Nanobody replacements against a PEP-CTERM domain protein

The target is a PEP-CTERM protein-sorting domain-containing protein from Gammaproteobacteria.

Target sequence: MKLHLFSLATILSLVSFSTHATPILSSFTQPAVYFSQDHSLGYAFSSDTDTTVTALGFFDSNSDGLSADHEVGLWDASGSLLGLVDLSAGTGESLIDEFRYGFLSTGVNLLAGLTYYLAGTTNADDWVYQASDIVMDTGINYLGSYYTPNVGGSAKFPPILAPSREYMTVNALTAVRIPEPETILMFTLGLLGLKLSRRSIVKK

Starting nanobody, numbered sequentially along the chain: DVQLQESGGGLVQAGGSLRLSCAASGSISSFRVVGWWRQAPGKEREFVARIKKSGNILLADSVKGRFTISIDSAENTLALQMNRLKPEDTAVYYCFAYRGSDYWGQGTQVTVSS

Structure prediction before any mutation:
């Protein structure tokens, strides 16, 4: 019956979040690369806050594709495997900067202050044995580079410290929630509200 | 069933040059990586140079500026041009190729006299 209230402004204050994947290794310069097989190598790190790892990555020199398949693993300090990805040769795996990523089917939760190990198989591809100007993501602490030889193509916990090396060969993505700009949301809701209000007015 | 055959090794005086070639039984462009490794007496085999299918080249630091790696598509060969040779370059040089598996040649001896 009646169209007396047509300016119904139901303004929902929606705080919208989007999830962004952020590498734990943000940047480095002057990578020195080598080409050899049969090692599992990478580095140890900790996070200042609880976080979730969603993907593990391997260096793709010049971003032109992996020549071989690689396993990349994530372990706790006891050497227990927490996550493993198998990266296929070629250009099909997701590229962020110079790293190709495989996604974990279930995210791996890391506890603040604990030490974790990240390592990948070298196989028939370039890998980084030294680098300069290493910057970890905010709150991520680099705790040294580690390796183990004679792995037969499978990623293994890397117990051997390499104190003069920076094995920036591997990376991981963490899940980060970022609020969307409220201005865009308010414009969208405003335009929706105007369209709904016009429909009510036109209805007679 | 992949066959790699090296040639061009020999004895050369320090400061001299040699060119190694590697012939493949199949198309050399079919491999994802081709390259050269070397092994000196009493030492582990070490990387020298490689070319990716993309054409990207990597040389070991010890040979940068002295060695050049190339593919001759017409001859279906992989080459290693070695200039300003040093006694430390004395080794057996192996042709290497990768396509799902590692393939190695028999090796060719390079001897650099002082």
């Amino acid at each position: 019956m009646k169209l007396h209230l047509f300016s119904l402004a139901t303004i929902l204050s929606l705080v919208s979040f989007s999830t962004h994947a952020t590498p734990i290794l943000s940047s480095f310069t002057q990578p020195a690369v080598y080409f050899s097989q049969d090692h599992s190598l990478g580095y140890a790190f900790s996070s200042d806050t609880d976080t979730t790892v969603t993907a593990l990555g391997f260096f793709d020199s010049n971003s032109d594709g992996l020549s071989a398949d690689h396993e990349v693993g994530l372990w706790d300090a006891s050497g227990s495997l927490l996550g493993l990805v198998d990266l296929s040769a070629g250009t099909g795996e997701s590229l962020i900067d110079e790293f190709r990523y495989g996604f974990l089917s279930t995210g791996v939760n890391l506890l603040a202050g604990l030490t974790y190990y990240l390592a990948g198989t070298t196989n028939a591809d370039d890998w980084v044995y030294q680098a300069s100007d290493i910057v970890m993501d905010t709150g991520i602490n680099y705790l040294g580079s580690y390796y183990t030889p004679n792995v037969g193509g499978s990623a293994k916990f890397p117990p051997i410290l390499a104190p003069s090396r920076e094995y920036m060969t591997v990376n991981a993505l963490t899940a980060v929630r970022i609020p969307e700009p409220e201005t865009i949301l308010m414009f969208t809701l405003g335009l929706l509200g105007l369209k709904l209000s016009r429909r009510s007015i036109v209805k007679k | 069933d992949v066959q790699l055959q090296e040639s061009g090794g020999g004895l050369v005086q320090a400061g001299g040059s040699l060119r190694l070639s590697c012939a493949a039984s199949g198309s050399i462009s079919s491999f994802r990586v081709v390259g050269w490794w070397r092994q000196a007496p009493g030492k582990e085999r070490e990387f020298v140079a490689r070319i990716k299918k993309s054409g990207n080249i990597l040389l070991a630091d010890s040979v940068k500026g002295r060695f050049t790696i190339s593919i001759d598509s017409a001859e279906n060969t992989l080459a290693l041009q070695m200039n300003r040779l040093k006694p430390e370059d004395t080794a057996v040089y192996y042709c290497f190729a990768y396509r799902g598996s590692d393939y190695w040649g028999q090796g060719t001896q390079v001897t650099v006299s002082s």

All structures and effects on binding described here are computed predictions, not laboratory measurements.

1. Scoring V33->W suggests much poorer binding than the starting design, our initial reference. The binder's V33, in CDR1, rests against target F35. With tryptophan there is no reliable placement of the nanobody, so its contacts are unknown, but an indole may be too large for the space valine occupies.

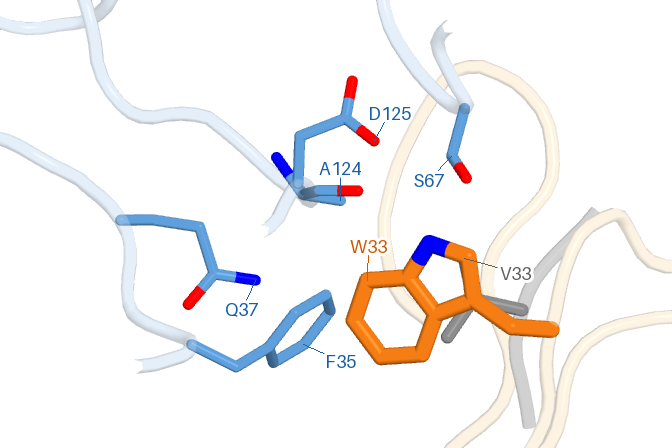
V33->W laid onto the reference pose near target F35, S67 and A124, with the old side chain gray, the new one orange and target residues blue. The close-ups each come from a single predicted structure, whose polar contacts are dashed; the text goes by what most predictions agree on, which may be fewer bonds.

2. Let's talk about V33->S. It is predicted to hurt binding, and again no dependable pose emerges. Serine is small, so excess bulk cannot be the whole story at this position. Target F35 probably needs a nonpolar partner of about valine's size.

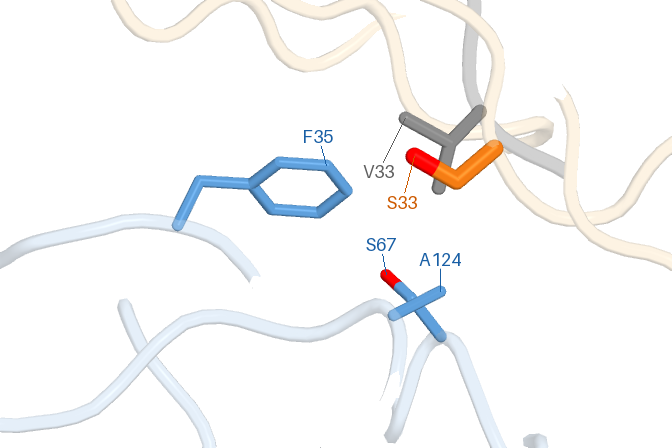
V33->S beside target F35, S67 and A124.

3. Introduce V33->M with Y98->F and what you get is a steep decline in predicted binding. In the reference, binder V33 meets target F35, while Y98 in CDR3 lies against target A68 and A124. Methionine gives up valine's compact branching and phenylalanine drops the hydroxyl. The complex is too uncertain to say which matters.

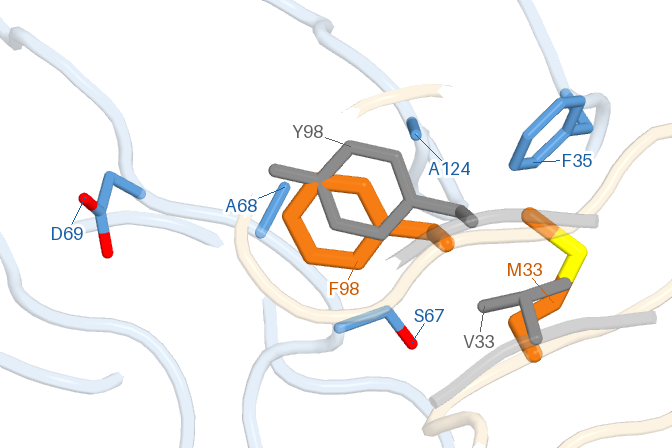
V33->M and Y98->F near target F35, A68 and A124.

4. Scoring L58->S with Y98->R suggests far weaker binding. The binder's L58, in CDR2, covers the target's own V33, and Y98 covers the two target alanines. Putting polar or charged groups at both plausibly spoils these nonpolar contacts, though there is no trustworthy pose to check.

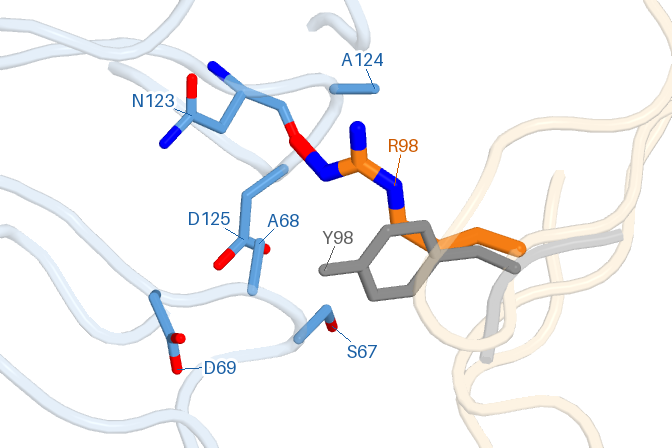
Y98->R near target A68, N123 and A124.

5. Let's talk about R50->A with F96->Y. The pair badly hurts predicted binding and leaves the docking unresolved. Binder R50, in CDR2, both leans on target F35 and forms a salt bridge with target D126, and alanine can do neither well. F96, in CDR3, also touches F35, where an added hydroxyl might lack room or a partner.

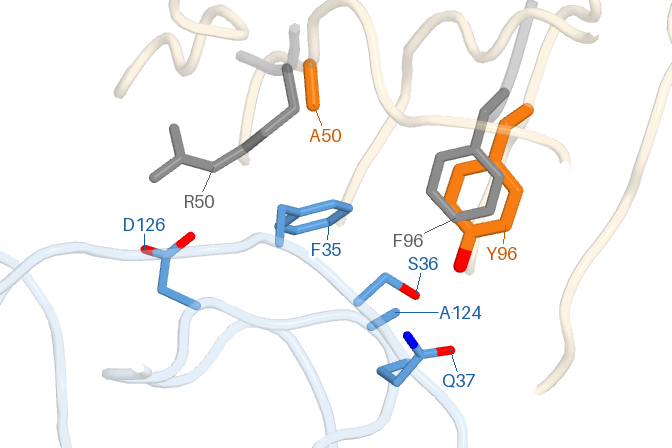
R50->A and F96->Y around target F35, S36 and D126.

6. Introduce R32->L with V33->L and the modelled result is a large decline in binding, with no settled pose. These CDR1 neighbours normally contact target S67 and A89 (from R32) and target F35 (from V33). Leucine may fit position 33 poorly despite being nonpolar, but the simultaneous change at 32 prevents a separate verdict.

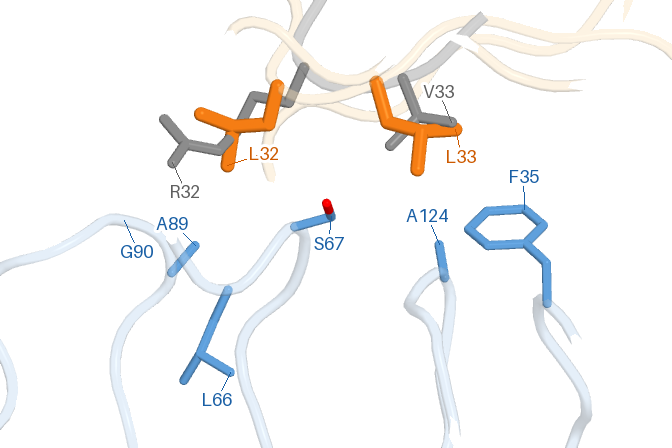
R32->L and V33->L near target F35, S67 and A89.

7. Scoring K52->I with L58->Y suggests much poorer binding. The binder's K52, in CDR2, reaches into an acidic target loop, pairing with D60 and D64 and hydrogen bonding to the backbone of S61 and G65. Isoleucine offers no charge or side-chain donor, and tyrosine adds bulk against target V33. Either could explain why the nanobody finds no convincing position.

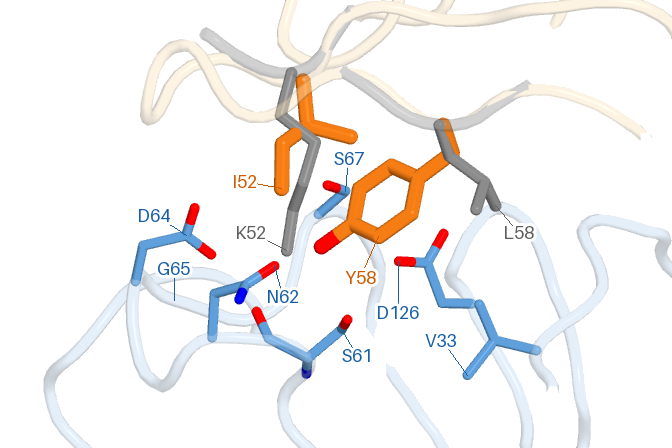
K52->I and L58->Y laid onto the reference pose near target V33, S61, D64 and G65.

8. Let's talk about R50->K with L58->F. Predicted binding suffers heavily, and the pose is uncertain. Lysine keeps the charge that target D126 attracts but lacks the flat guanidinium that suits an aromatic neighbour like target F35. Phenylalanine stays nonpolar but changes the shape facing target V33. Preserving chemical class at both sites is apparently not enough.

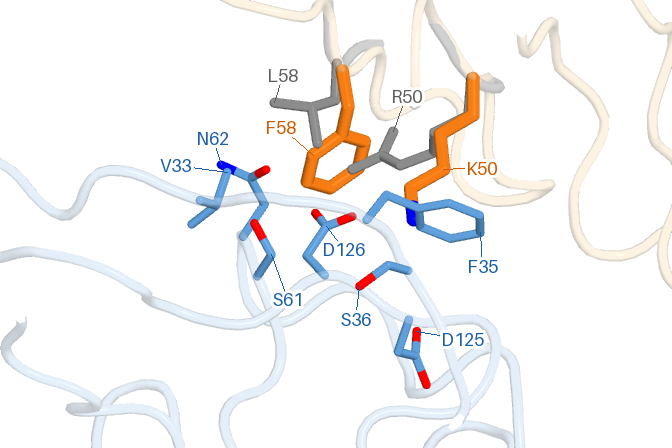
R50->K and L58->F laid onto the reference pose near target V33, F35 and D126.

9. Introduce L58->W and what you get is a sharp drop in expected binding. No credible complex forms in the model, and this time position 58 alone is responsible. I read the contact with target V33 as a close fit that suits leucine and cannot take an indole.

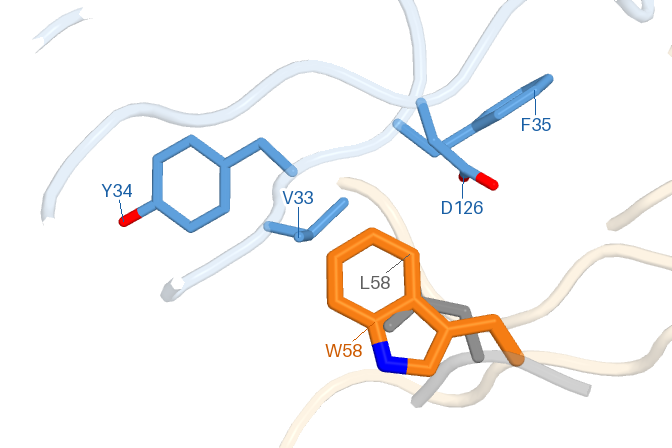
L58->W beside target V33, Y34 and F35.

10. Scoring L58->A with F96->L suggests far poorer binding. Both side chains shrink, which would be expected to loosen the binder's hold on target V33 and F35 respectively. The new arrangement is unresolved, so that remains an inference.

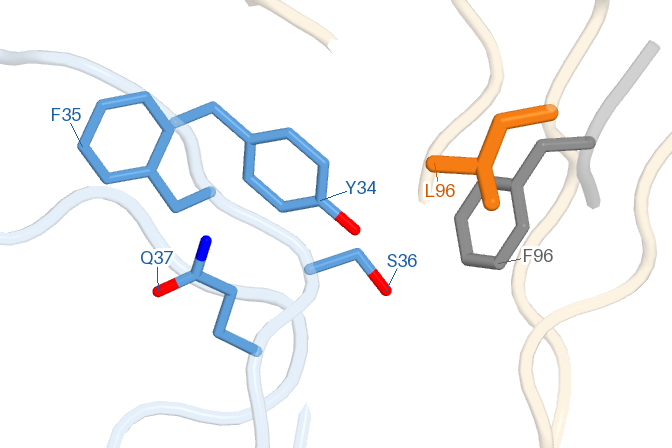
F96->L near target Y34, F35 and S36.

11. Let's talk about R32->K with Y98->E. Together they greatly hurt computed binding and give no reliable pose. Lysine is a modest change beside target S67 and A89. Glutamate replaces the ring lying on target A68 and A124 with a negative charge, near target D69. That looks the harsher change, though neither is tested alone.

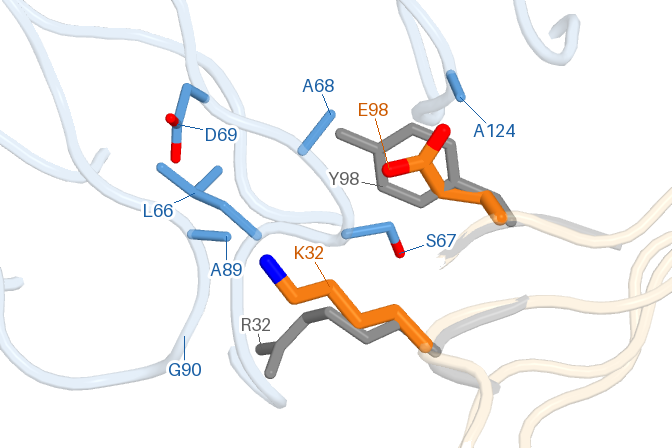
R32->K and Y98->E near target S67, A68, D69, A89 and A124.

12. Introduce R50->K with F96->Q and predicted binding declines severely, with the placement again in doubt. Both original side chains touch target F35, and R50 also pairs with target D126. The pair removes two flat surfaces from around the F35 ring, which may be the cost.

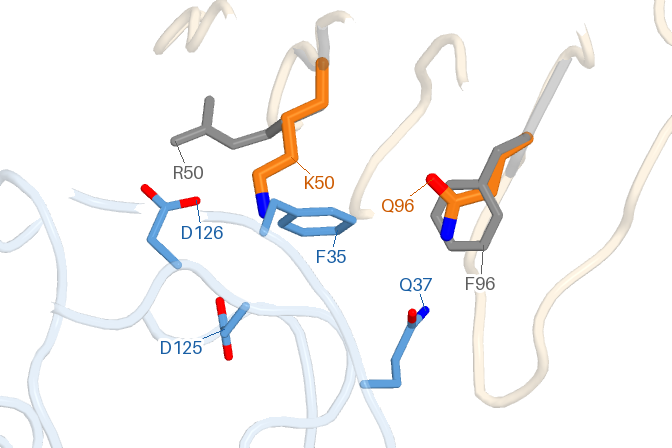
R50->K and F96->Q laid onto the reference pose near target F35 and D126.

13. Scoring V33->W with Y98->L suggests much weaker binding, without a dependable pose. Tryptophan in place of the valine on target F35 was already damaging alone. Trimming the ring that meets target A68 and A124 to leucine does not rescue it, and we learn little about position 98. The starting design remains the reference.

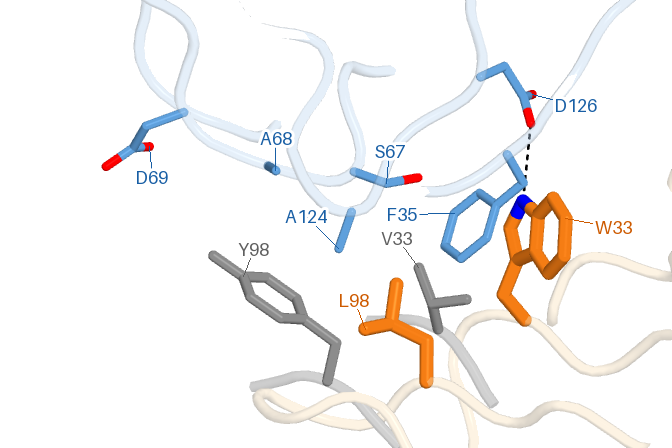
V33->W and Y98->L near target F35, A68 and A124.

14. Let's talk about K52->R with D102->Q. The pair helps predicted binding, and this candidate becomes the reference. Arginine keeps lysine's bonds to target D60, D64 and the S61 and G65 backbone, adding salt bridges to D125 and D126 and a hydrogen bond to S67. In CDR3, position 102 loses its hydrogen bond to target Q37, and the glutamine only grazes target S36. The arginine network is striking, but this candidate cannot tell us which replacement earns the gain.

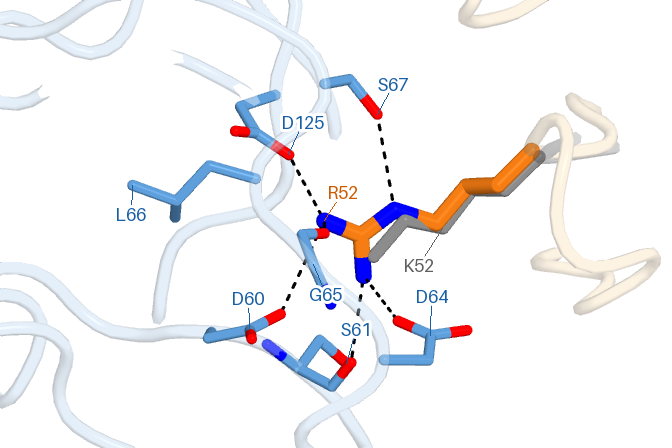
K52->R among target D60, D64, S67 and D125.

15. Introduce L58->Y with Y98->W and the prediction is a large decline from the new reference. Both enlarge side chains that sit on small target residues, V33 for the first and A68 and A124 for the second. Crowding is plausible, although the pose is too uncertain to show it. Neither is kept.

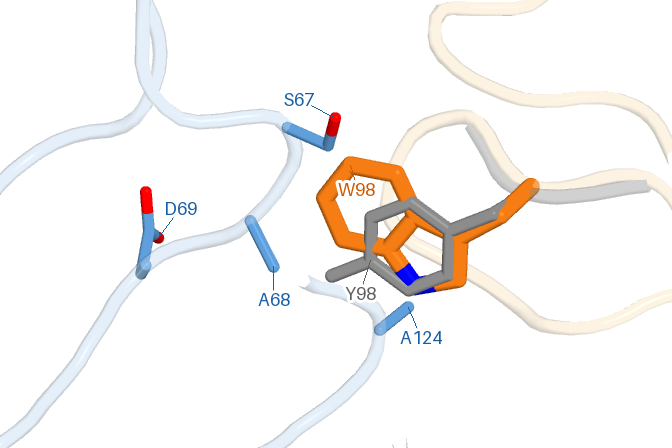
Y98->W laid onto the reference pose near target A68 and A124.

16. Scoring R52->K suggests better binding, and this candidate becomes the reference. The restored lysine bonds to target D64, D126 and the S61 backbone, giving up arginine's links to D60, D125, G65 and S67. Binder Y98 gains contact with target S67, while binder L58 leaves target V33 and binder D61 loses its hydrogen bond to target Y129. These contacts do not explain the improvement. However, the candidate differs from the start only by D102->Q, so that replacement is favorable by itself. Since the glutamine holds no steady contact, the benefit may come from removing a negative charge facing an acidic surface.

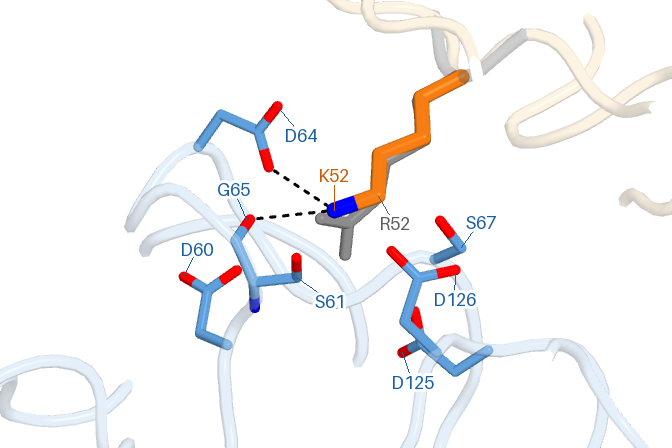
R52->K among target S61, D64, D125 and D126.

17. Let's talk about R32->T with Q102->F. The pair is predicted to help binding, and both are kept. Threonine gives up arginine's reach to target A89 but stays against target S67 and hydrogen bonds to its backbone. Phenylalanine gives position 102 a nonpolar contact with target A124. Elsewhere, binder K52 regains the target G65 backbone, L58 returns to target V33, and Y98 trades its contact with target S67 for a hydrogen bond to N123. Framework residue W37 loses touch with target F35. Both new side chains look useful, but their shares cannot be separated.

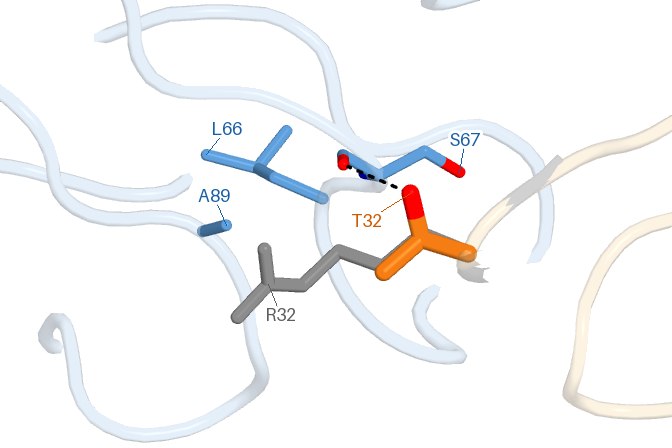
R32->T near target L66, S67 and A89.

That last candidate is the best overall. It carries R32->T and D102->F relative to the start, and is predicted to bind far better, with a confidently modelled interface.

Final nanobody: DVQLQESGGGLVQAGGSLRLSCAASGSISSFTVVGWWRQAPGKEREFVARIKKSGNILLADSVKGRFTISIDSAENTLALQMNRLKPEDTAVYYCFAYRGSFYWGQGTQVTVSS

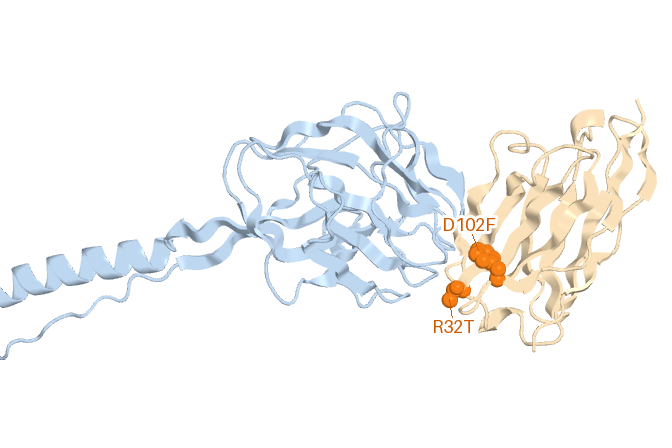
The final complex, with the target pale blue, the binder pale orange and side chains that differ from the start as orange spheres.

The predictions favor a binder that closely surrounds target F35 with V33, F47, R50 and F96, with R50 also pairing with target D126. Framework F47 hydrogen bonds to target Y34 through a backbone contact, and L58 covers target V33. The acidic loop is best met by K52, which engages target D64 and the S61 and G65 backbone, supported by binder S54 on D64 and N56 on N62. Around target S67, A68, N123 and A124, the favored combination is a small hydrogen-bonding threonine at 32, tyrosine at 98 and an uncharged residue at 102, with phenylalanine in the best design.

The predictions argue against aspartate at 102, against either tryptophan or serine at 33, and against tryptophan at 58. Every candidate altering 50, 96 or 98 also fares much worse, though always with a second replacement present. Nor is it worth chasing extra salt bridges for their own sake: at 52, lysine is predicted to outperform the better-connected arginine.